Shaping a minibinder against a dinitrogenase iron-molybdenum cofactor biosynthesis protein

A lysine stood next to a proline at the start of a target helix, offering a positive charge and a long hydrocarbon stem beside a nonpolar ring. This pair marked the site for a 64-residue minibinder on a dinitrogenase iron-molybdenum cofactor biosynthesis protein from Eubacteriales. All structures and effects on binding described here came from computation, and none was measured.

Target sequence: MQVAVCAQEGSPDAAVDPRFGRCQCLVLVNRENNYWESIANPGINSSGGAGIQTAQTLVDRRVEAVLVGRIGPKAMAVFQRAGIKVFGGITGTVRESIDLYHRGKLPLLDGANSIAHAGMGGGFKKA

Starting binder: SKRSVKEIIDEYGDPIIKFLQKIVDELLKIYGGDKKKIIKALNQYDEEDQRDLKRLLRERGIKL

Folding the sequences together gives this model.
Amino acid sequence: MQVAVCAQEGSPDAAVDPRFGRCQCLVLVNRENNYWESIANPGINSSGGAGIQTAQTLVDRRVEAVLVGRIGPKAMAVFQRAGIKVFGGITGTVRESIDLYHRGKLPLLDGANSIAHAGMGGGFKKA
Amino acid sequence: SKRSVKEIIDEYGDPIIKFLQKIVDELLKIYGGDKKKIIKALNQYDEEDQRDLKRLLRERGIKL
């Protein structure tokens, strides 16, 4: 029901943060009732496995999807095992990225191929 | 329940290792042995992920 987005602050109007696992906040949005909440990223202070801890937190919250810029392979493996879909290409504000997601404009990251190609410099960001 | 990073890794260990191996497979498929392009691709990841992928690449004969 909720969709999670990495953000620089805990608001739907905050700019997204492309760094999964290292963003300040996770904003969880339910579009059906316009409910949102934010949580501090539990992985921000981890010396290792920050992305894994963040991913497990979102798995425990049973989000339907996660919207990211960059995501590490270990965090991606957690989401794939849990059956949570991950979409890339976040931009602008949380609200704008959520709108793009619901319009089907964000690319699905569905495996190692998607993650490997993201490092080629042309994937999810505008030059 | 609250779980530490180590507990999560222990629970997900095989799937994580398998996924990292698939990333290495894709990097080698895309770039072959081109170390400069592989290094550039790895720069998108956090240092701990880069270290893990570099270790797996070394096991495949690619020293970065």
């Amino acid at each position: 029901m909720q969709v999670a987005v990495c953000a620089q602050e805990g608001s739907p109007d905050a700019a997204v943060d492309p760094r999964f696992g290292r963003c300040q906040c996770l904003v969880l949005v339910n579009r059906e009732n316009n409910y949102w909440e934010s949580i501090a990223n539990p992985g921000i202070n981890s010396s290792g496995g920050a992305g894994i801890q963040t991913a497990q937190t979102l798995v425990d919250r049973r989000v339907e999807a996660v919207l990211v810029g960059r995501i590490g392979p270990k965090a991606m493996a957690v989401f794939q095992r849990a059956g949570i879909k991950v979409f890339g290409g976040i931009t602008g504000t949380v609200r704008e990225s959520i709108d793009l997601y619901h319009r089907g404009k964000l690319p699905l990251l569905d495996g190692a191929n998607s993650i490997a190609h993201a490092g080629m410099g042309g994937g999810f960001k505008k030059a | 329940s609250k779980r530490s990073v180590k507990e999560i890794i222990d629970e997900y260990g095989d799937p994580i290792i398998k996924f990292l191996q698939k990333i290495v497979d894709e990097l080698l498929k895309i770039y072959g042995g081109d170390k400069k392009k592989i290094i550039k691709a790895l720069n998108q990841y956090d240092e701990e992920d880069q270290r893990d992928l570099k270790r797996l690449l070394r096991e495949r004969g690619i020293k970065l």

The binder initially laid its first helix across the target's Pro73 and Lys74. Binder residues Ile16, Phe19, Leu20 and Ile23 covered this area, while Val5, Ile8 and Ile9 lay against the target helix carrying Ile52. From the binder's third helix, Asp49 and Asp52 formed salt bridges with Lys74. Each variant was made from the working design, the best so far, and compared with it. Replacements always refer to the binder.

Changing Asp34 to Asn left predicted binding about the same. This loop position made no steady contact with the target in either form, although the binder's Glu48 slipped off target Gly48. Asp34 was retained.

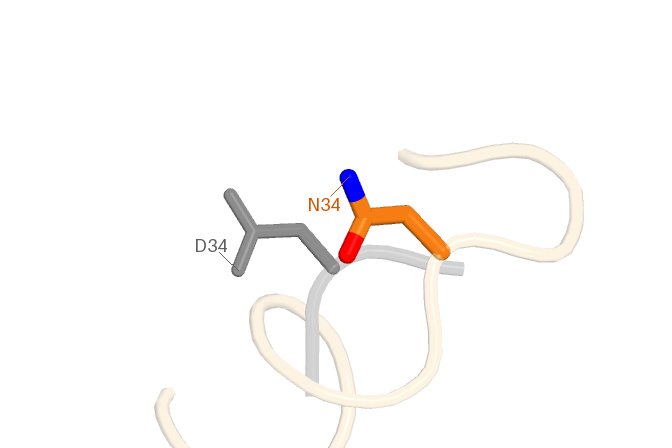
Asp34 to Asn, with no target residue close enough to draw; close-ups show old side chains in gray, new ones in orange and target residues in blue. In every panel, a dashed line is a polar contact in that particular model; a bond that most other predictions lack is treated as absent in the text.

Leu20 to Val with Leu27 to Arg was predicted to destabilize the complex. Leu20 had rested on the target's Pro73 and Lys74, whereas Leu27 only grazed target Ala116. The variant could not be placed reliably, so either valine's shorter reach or the new charge might have been responsible.

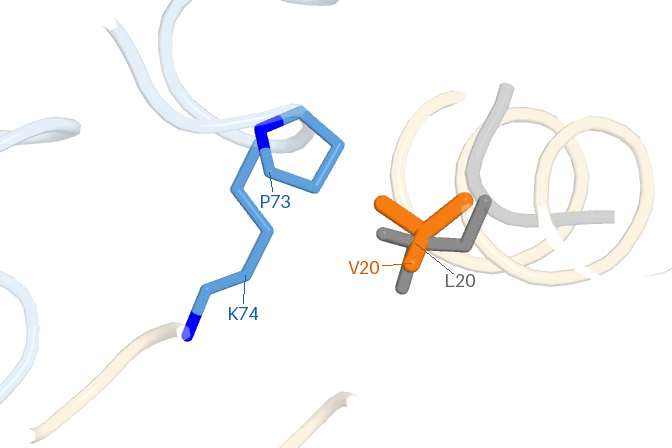
Leu20 to Val beside target Pro73 and Lys74.

Combining Ile16 to Asp with Phe19 to Arg gave a large predicted loss. Ile16 had packed against target Lys74, and Phe19 had spread over a mostly nonpolar patch including Pro73, Met76 and Ala77. No dependable binding mode emerged. Burying charges there would plausibly be costly, even with an aspartate near the lysine.

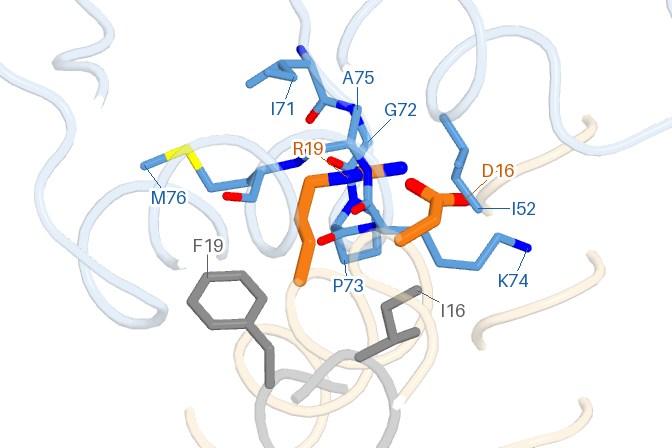
Phe19 to Arg and Ile16 to Asp, laid onto the earlier pose, near target Ile52 and Ile71 through Met76.

With Arg3 to Gln, Ile16 to Thr and Asp49 to Thr, predicted binding was much weaker. Arg3 had hydrogen-bonded to target Gln56 and paired with Asp60, while Ile16 and Asp49 both engaged Lys74. The variant's position was uncertain, and the loss could not be divided among two removed charges and a smaller, more polar residue 16.

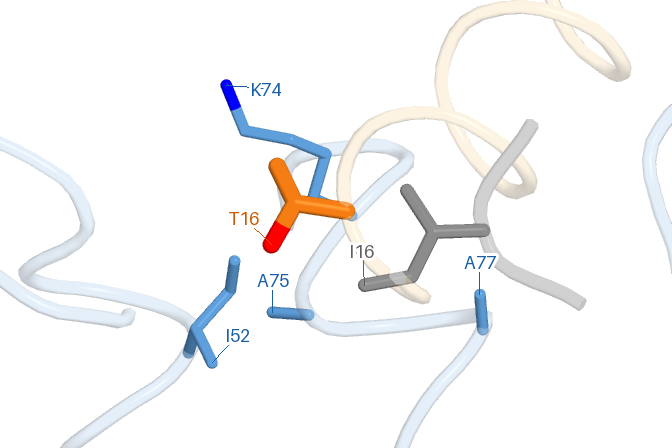
Ile16 to Thr, laid onto the earlier pose, with target Ile52, Lys74, Ala75 and Ala77.

Ser4 to Thr made no appreciable predicted difference. Neither side chain held a contact from this loop near the binder's N-terminus, so the working design stayed as it was.

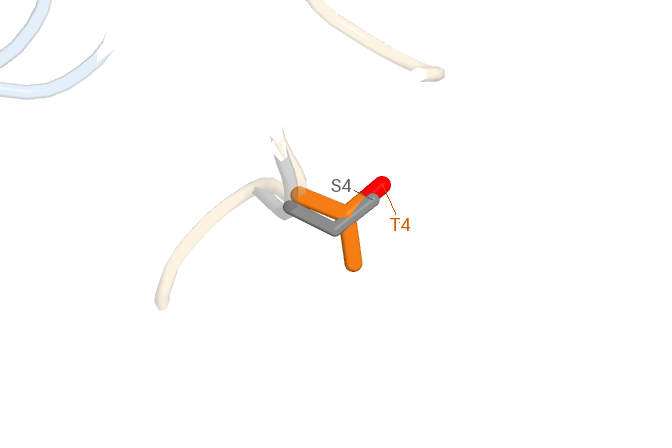
Ser4 to Thr, with no target residue close enough to draw.

A variant carrying Phe19 to Leu, Glu26 to Met and Glu48 to Val was expected to be a weaker binder. Besides removing the phenyl ring, it gave up the side chains that had hydrogen-bonded to target Asn113 (Glu26) and to the backbone of target Gly49 (Glu48). Without a trustworthy model of the complex, no single replacement could be blamed.

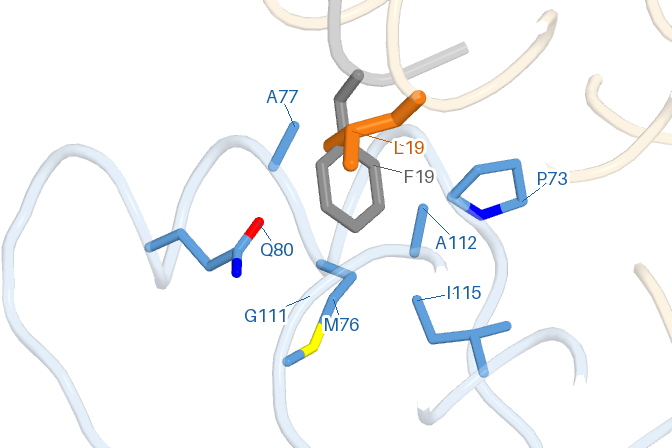
Phe19 to Leu among target Pro73, Met76, Ala77, Gln80, Gly111, Ala112 and Ile115.

Gln44 to Glu produced a predicted loss. From the second helix, the glutamine had touched target Ala118 and Gly119 and hydrogen-bonded to the latter's backbone. Glutamate has a similar shape but cannot donate a side-chain hydrogen bond, which may have mattered, although the variant's placement was too uncertain to tell.

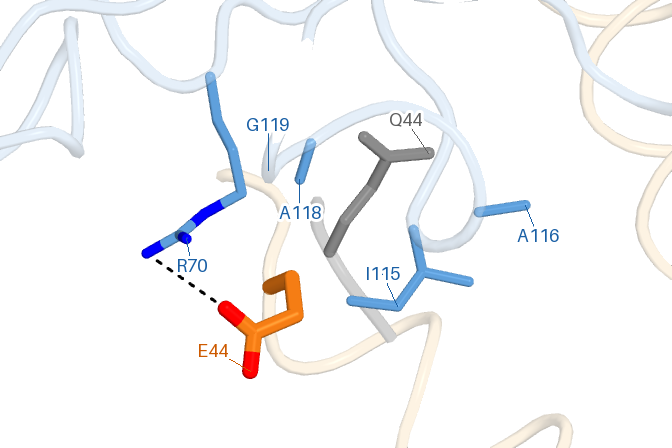
Gln44 to Glu near target Arg70, Ile115, Ala116, Ala118 and Gly119.

Gly13 to Ala was predicted to stabilize the complex. Neither residue made steady contact with the target, so the contacts did not explain the gain. Alanine favors helices far more than glycine does and may have stiffened the first helix. It entered the working design.

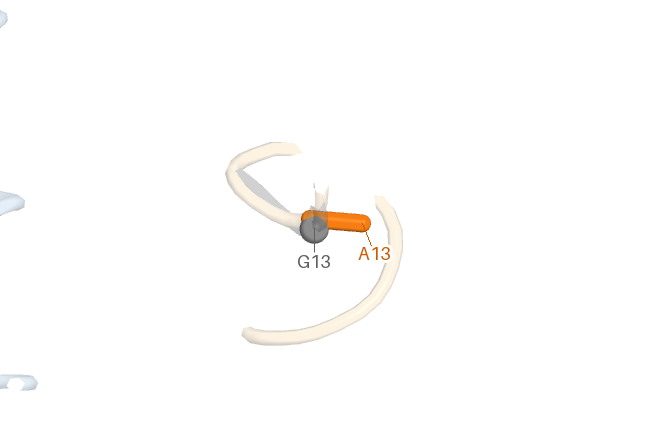
Gly13 to Ala, with no target residue close enough to draw.

Predicted binding was weaker for Ile30 to Lys together with Glu48 to Asp. Ile30 had packed against target His117, a contact the lysine did not keep. In the working design, Glu48 reached both the backbone of target Gly49 and the charge of Lys74, but the shorter aspartate held only the salt bridge. The binder's Phe19 and Ile23 also came away from target Ala112, suggesting that this side of the interface had loosened.

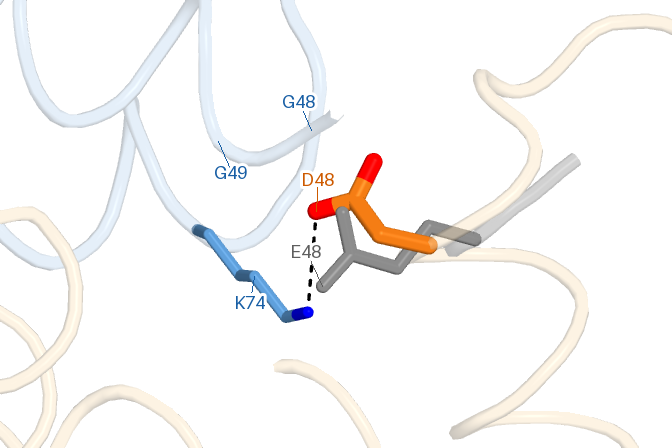
Glu48 to Asp with target Gly48, Gly49 and Lys74.

Asp49 to Glu, on its own, was predicted to destabilize the complex greatly. The aspartate had packed on target Pro73 and paired with Lys74. Since the charge was preserved, the extra methylene presumably fitted poorly among the neighbors it had in this design, but there was no reliable structure to check.

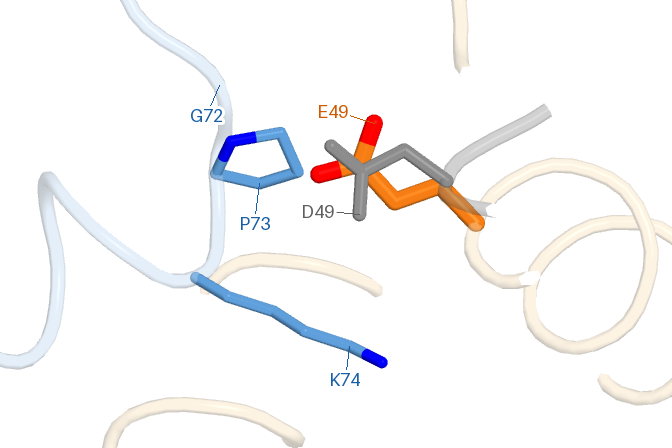
Asp49 to Glu beside target Gly72, Pro73 and Lys74.

Ile16 to Ser brought a large predicted loss and no well-defined complex. This replacement isolated the position that packed on target Lys74. Along with the aspartate and threonine variants, it suggested that the lysine's hydrocarbon stem needed a substantial nonpolar partner here.

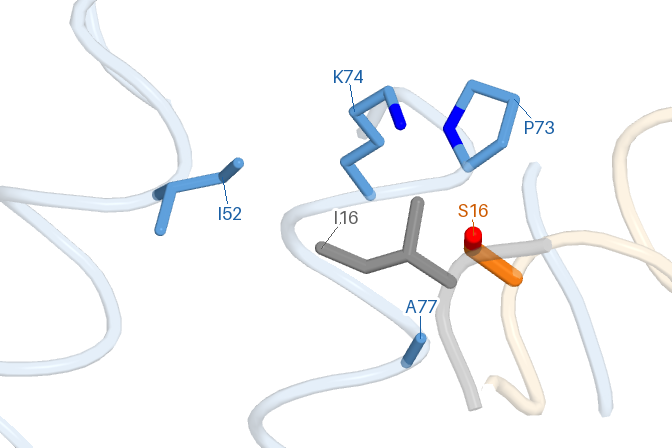
Ile16 to Ser near target Ile52, Pro73, Lys74 and Ala77.

Phe19 to Met was expected to make a weaker binder. Methionine kept most of the ring's partners, including target Pro73, Met76 and Ala77, but missed Gln80 and Ile115. The binder also shifted, and its Arg3, Val5 and Ile8 lost packing against target Gln56, Gly49 and Ile52, respectively. The cost may therefore have arisen partly at the far end of the helix.

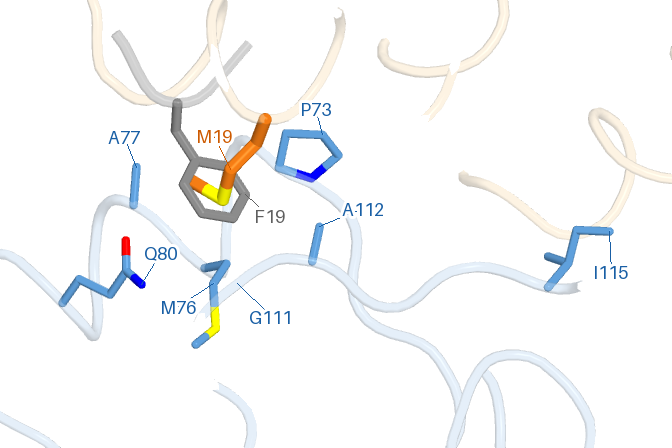
Phe19 to Met among target Pro73, Met76, Ala77, Gln80, Gly111, Ala112 and Ile115.

Replacing Glu26 with Pro weakened predicted binding. The glutamate had lain against target Ala112 and Asn113, whereas proline made no lasting contact, and the binder's Phe19 and Ile23 lost Ala112 too. Proline lacks the backbone NH that a helix uses, so local distortion was a likely contributor.

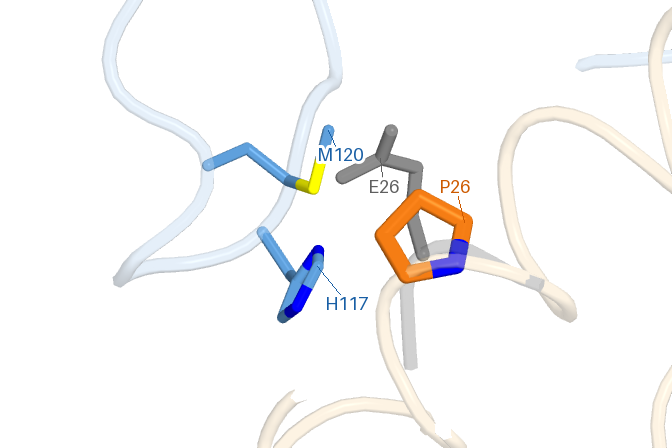
Glu26 to Pro, with the old binder laid onto the new pose, near target His117 and Met120.

Ile23 to Lys, Gln44 to Asn and Asp46 to Phe together gave a predicted loss. Lys23 abandoned the isoleucine's packing on target Pro73, Ala112 and Ile115. Asn44 made a backbone hydrogen bond with target Arg70, where Gln44 had by then only skimmed the surface. Phe46 traded a salt bridge with target Arg22 for packing on Arg19, Arg22 and Ala50. The binder moved, and its new contacts apparently did not repay those it had lost.

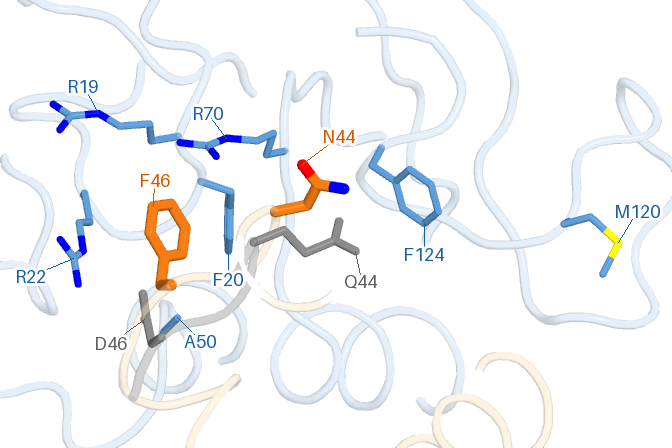
Gln44 to Asn and Asp46 to Phe, with target residues including Arg19, Arg22, Ala50 and Arg70.

With Ile9 changed to Glu, predicted binding was stronger. The isoleucine had been only brushing target Ile52, while glutamate packed against it and formed a salt bridge with Lys74. The binder's Val5 gained contact with target Gln53, and its Asp49 gave up the bridge to Lys74. An acid on the first helix seemed well placed to take over that role, and Glu9 was carried forward.

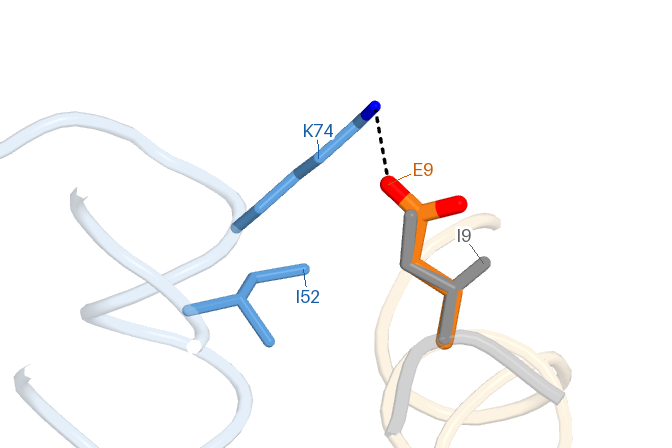
Ile9 to Glu with target Ile52 and Lys74.

Lys2 to Asn, Ile8 to Leu and Phe19 to Val yielded a large predicted gain. Position 2 stayed clear of the target. Leu8 added target Gln53 to the Ile52 and Gln56 contacts of its predecessor, while Val19 kept only Pro73, Met76 and Ala77. Binder Ser1 gained a backbone hydrogen bond with target Asp60, Val5 reached Ile52, and Glu9 packed on Lys74, though contacts with target Arg81, Ala112 and Asn113 were lost. The helix may have seated better at its N-terminal end. All three replacements were kept, with none separable as the cause.

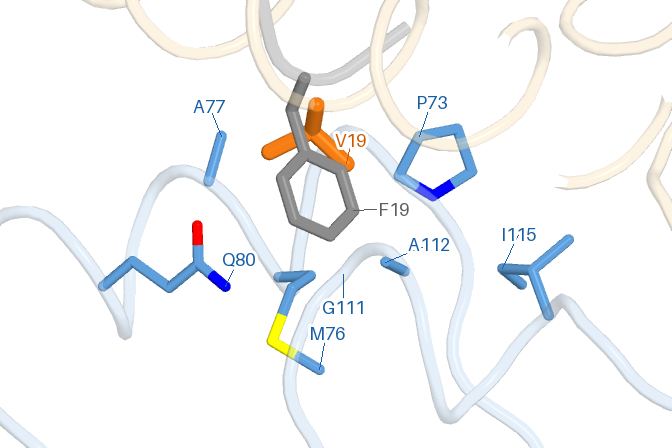
Phe19 to Val among target Pro73, Met76, Ala77, Gln80, Gly111, Ala112 and Ile115.

Ser1 to Leu, Glu9 to Asp and Ile23 to Gln were jointly predicted to destabilize the complex. Leu1 lost the bond to target Asp60, but Asp9 preserved the Lys74 salt bridge. Gln23 stayed on target Pro73 and exchanged Ile115 packing for hydrogen bonds to the backbones of Ile71 and Gly111. Other hydrogen bonds appeared, while binder Val5 left Ile52 and Asp46 left Arg22. Because polar groups must shed water to pair, the added bonds may have offered little compensation.

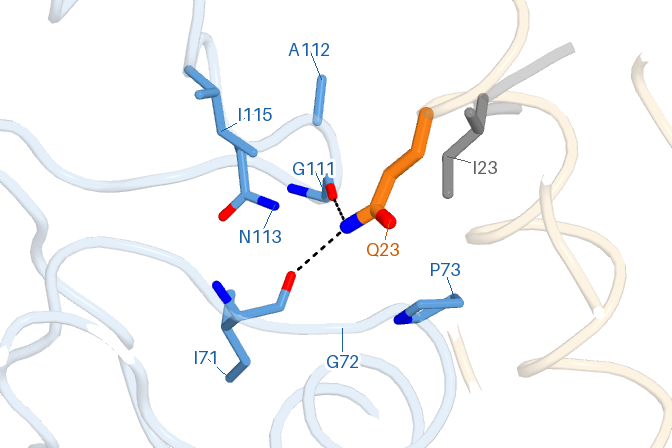
Ile23 to Gln near target Ile71, Pro73, Gly111 and Ile115.

The combination of Glu9 to Phe, Glu26 to Lys and Tyr45 to Asp was expected to be a much weaker binder. Phe9 packed on target Gly49, Ile52 and Lys74 but could not form the salt bridge, and binder Val5 lost Gly49 and Ile52. Residue 26 moved from target Ala116 to Phe124. Asp45 paired with target Arg70, surrendering the tyrosine's cover of Pro73 and Ile115. Lost charge pairing and lost packing could both have contributed.

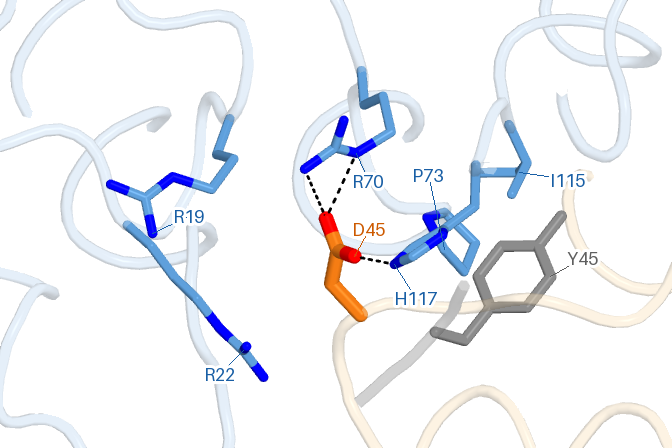
Tyr45 to Asp, with target residues including Arg70, Pro73 and Ile115.

Leu20 to Met with Asp49 to Glu strengthened predicted binding. Met20 kept the leucine's contact with target Pro73. Where Asp49 had touched only Pro73, Glu49 also packed on Ala50 and Lys74 and hydrogen-bonded to the lysine's backbone. Binder Glu11 gained target Arg81, Leu27 gained Ile115 and Tyr45 exchanged Ile115 for Gly72, while Glu26 left Ala116. Glu49 alone had caused a large predicted loss earlier, so its fit probably depended on Met20 or on intervening changes, such as Glu9 taking over the salt bridge. Both replacements were kept.

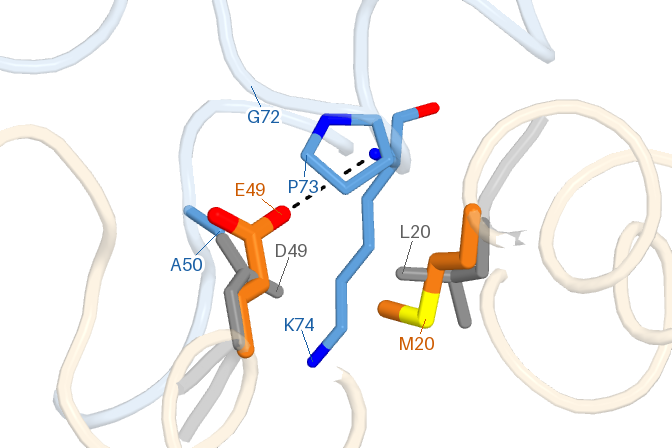
Asp49 to Glu and Leu20 to Met with target Ala50, Gly72, Pro73 and Lys74.

That variant was the best overall, with a confidently modelled interface and much stronger predicted binding than the start. It carried Asn2, Leu8, Glu9, Ala13, Val19, Met20 and Glu49.

Final binder: SNRSVKELEDEYADPIIKVMQKIVDELLKIYGGDKKKIIKALNQYDEEEQRDLKRLLRERGIKL

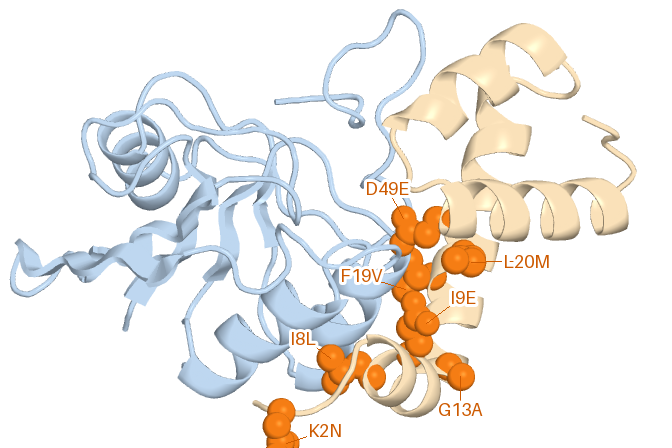
The whole final complex, with the target in pale blue, the binder in pale orange and side chains that differ from the start as orange spheres.

For this target, the predictions favored pairing the charge of Lys74 while covering the nonpolar surface around it. Binder Glu9 and Glu48 supplied the salt bridges, and Ile16 lay on the lysine's stem. Val19, Met20, Ile23 and Tyr45 enclosed target Pro73, with no aromatic ring required at position 19 in that setting. Toward the N-terminus, aliphatic Val5 and Leu8 covered target Ile52 and Gln53, Tyr12 hydrogen-bonded to Gln56, and Glu11 paired with Arg81. Alanine was preferred to glycine at binder position 13, while glutamate at 49 was favored only in the later surroundings. The predictions argued against small polar residues at 16, proline at 26 and, in the setting tested, methionine at 19 or glutamate at 44. Less directly, from combined replacements, they discouraged charged or polar substitutes at 19 and 23 and an acid at 45, even when these made new hydrogen bonds or salt bridges.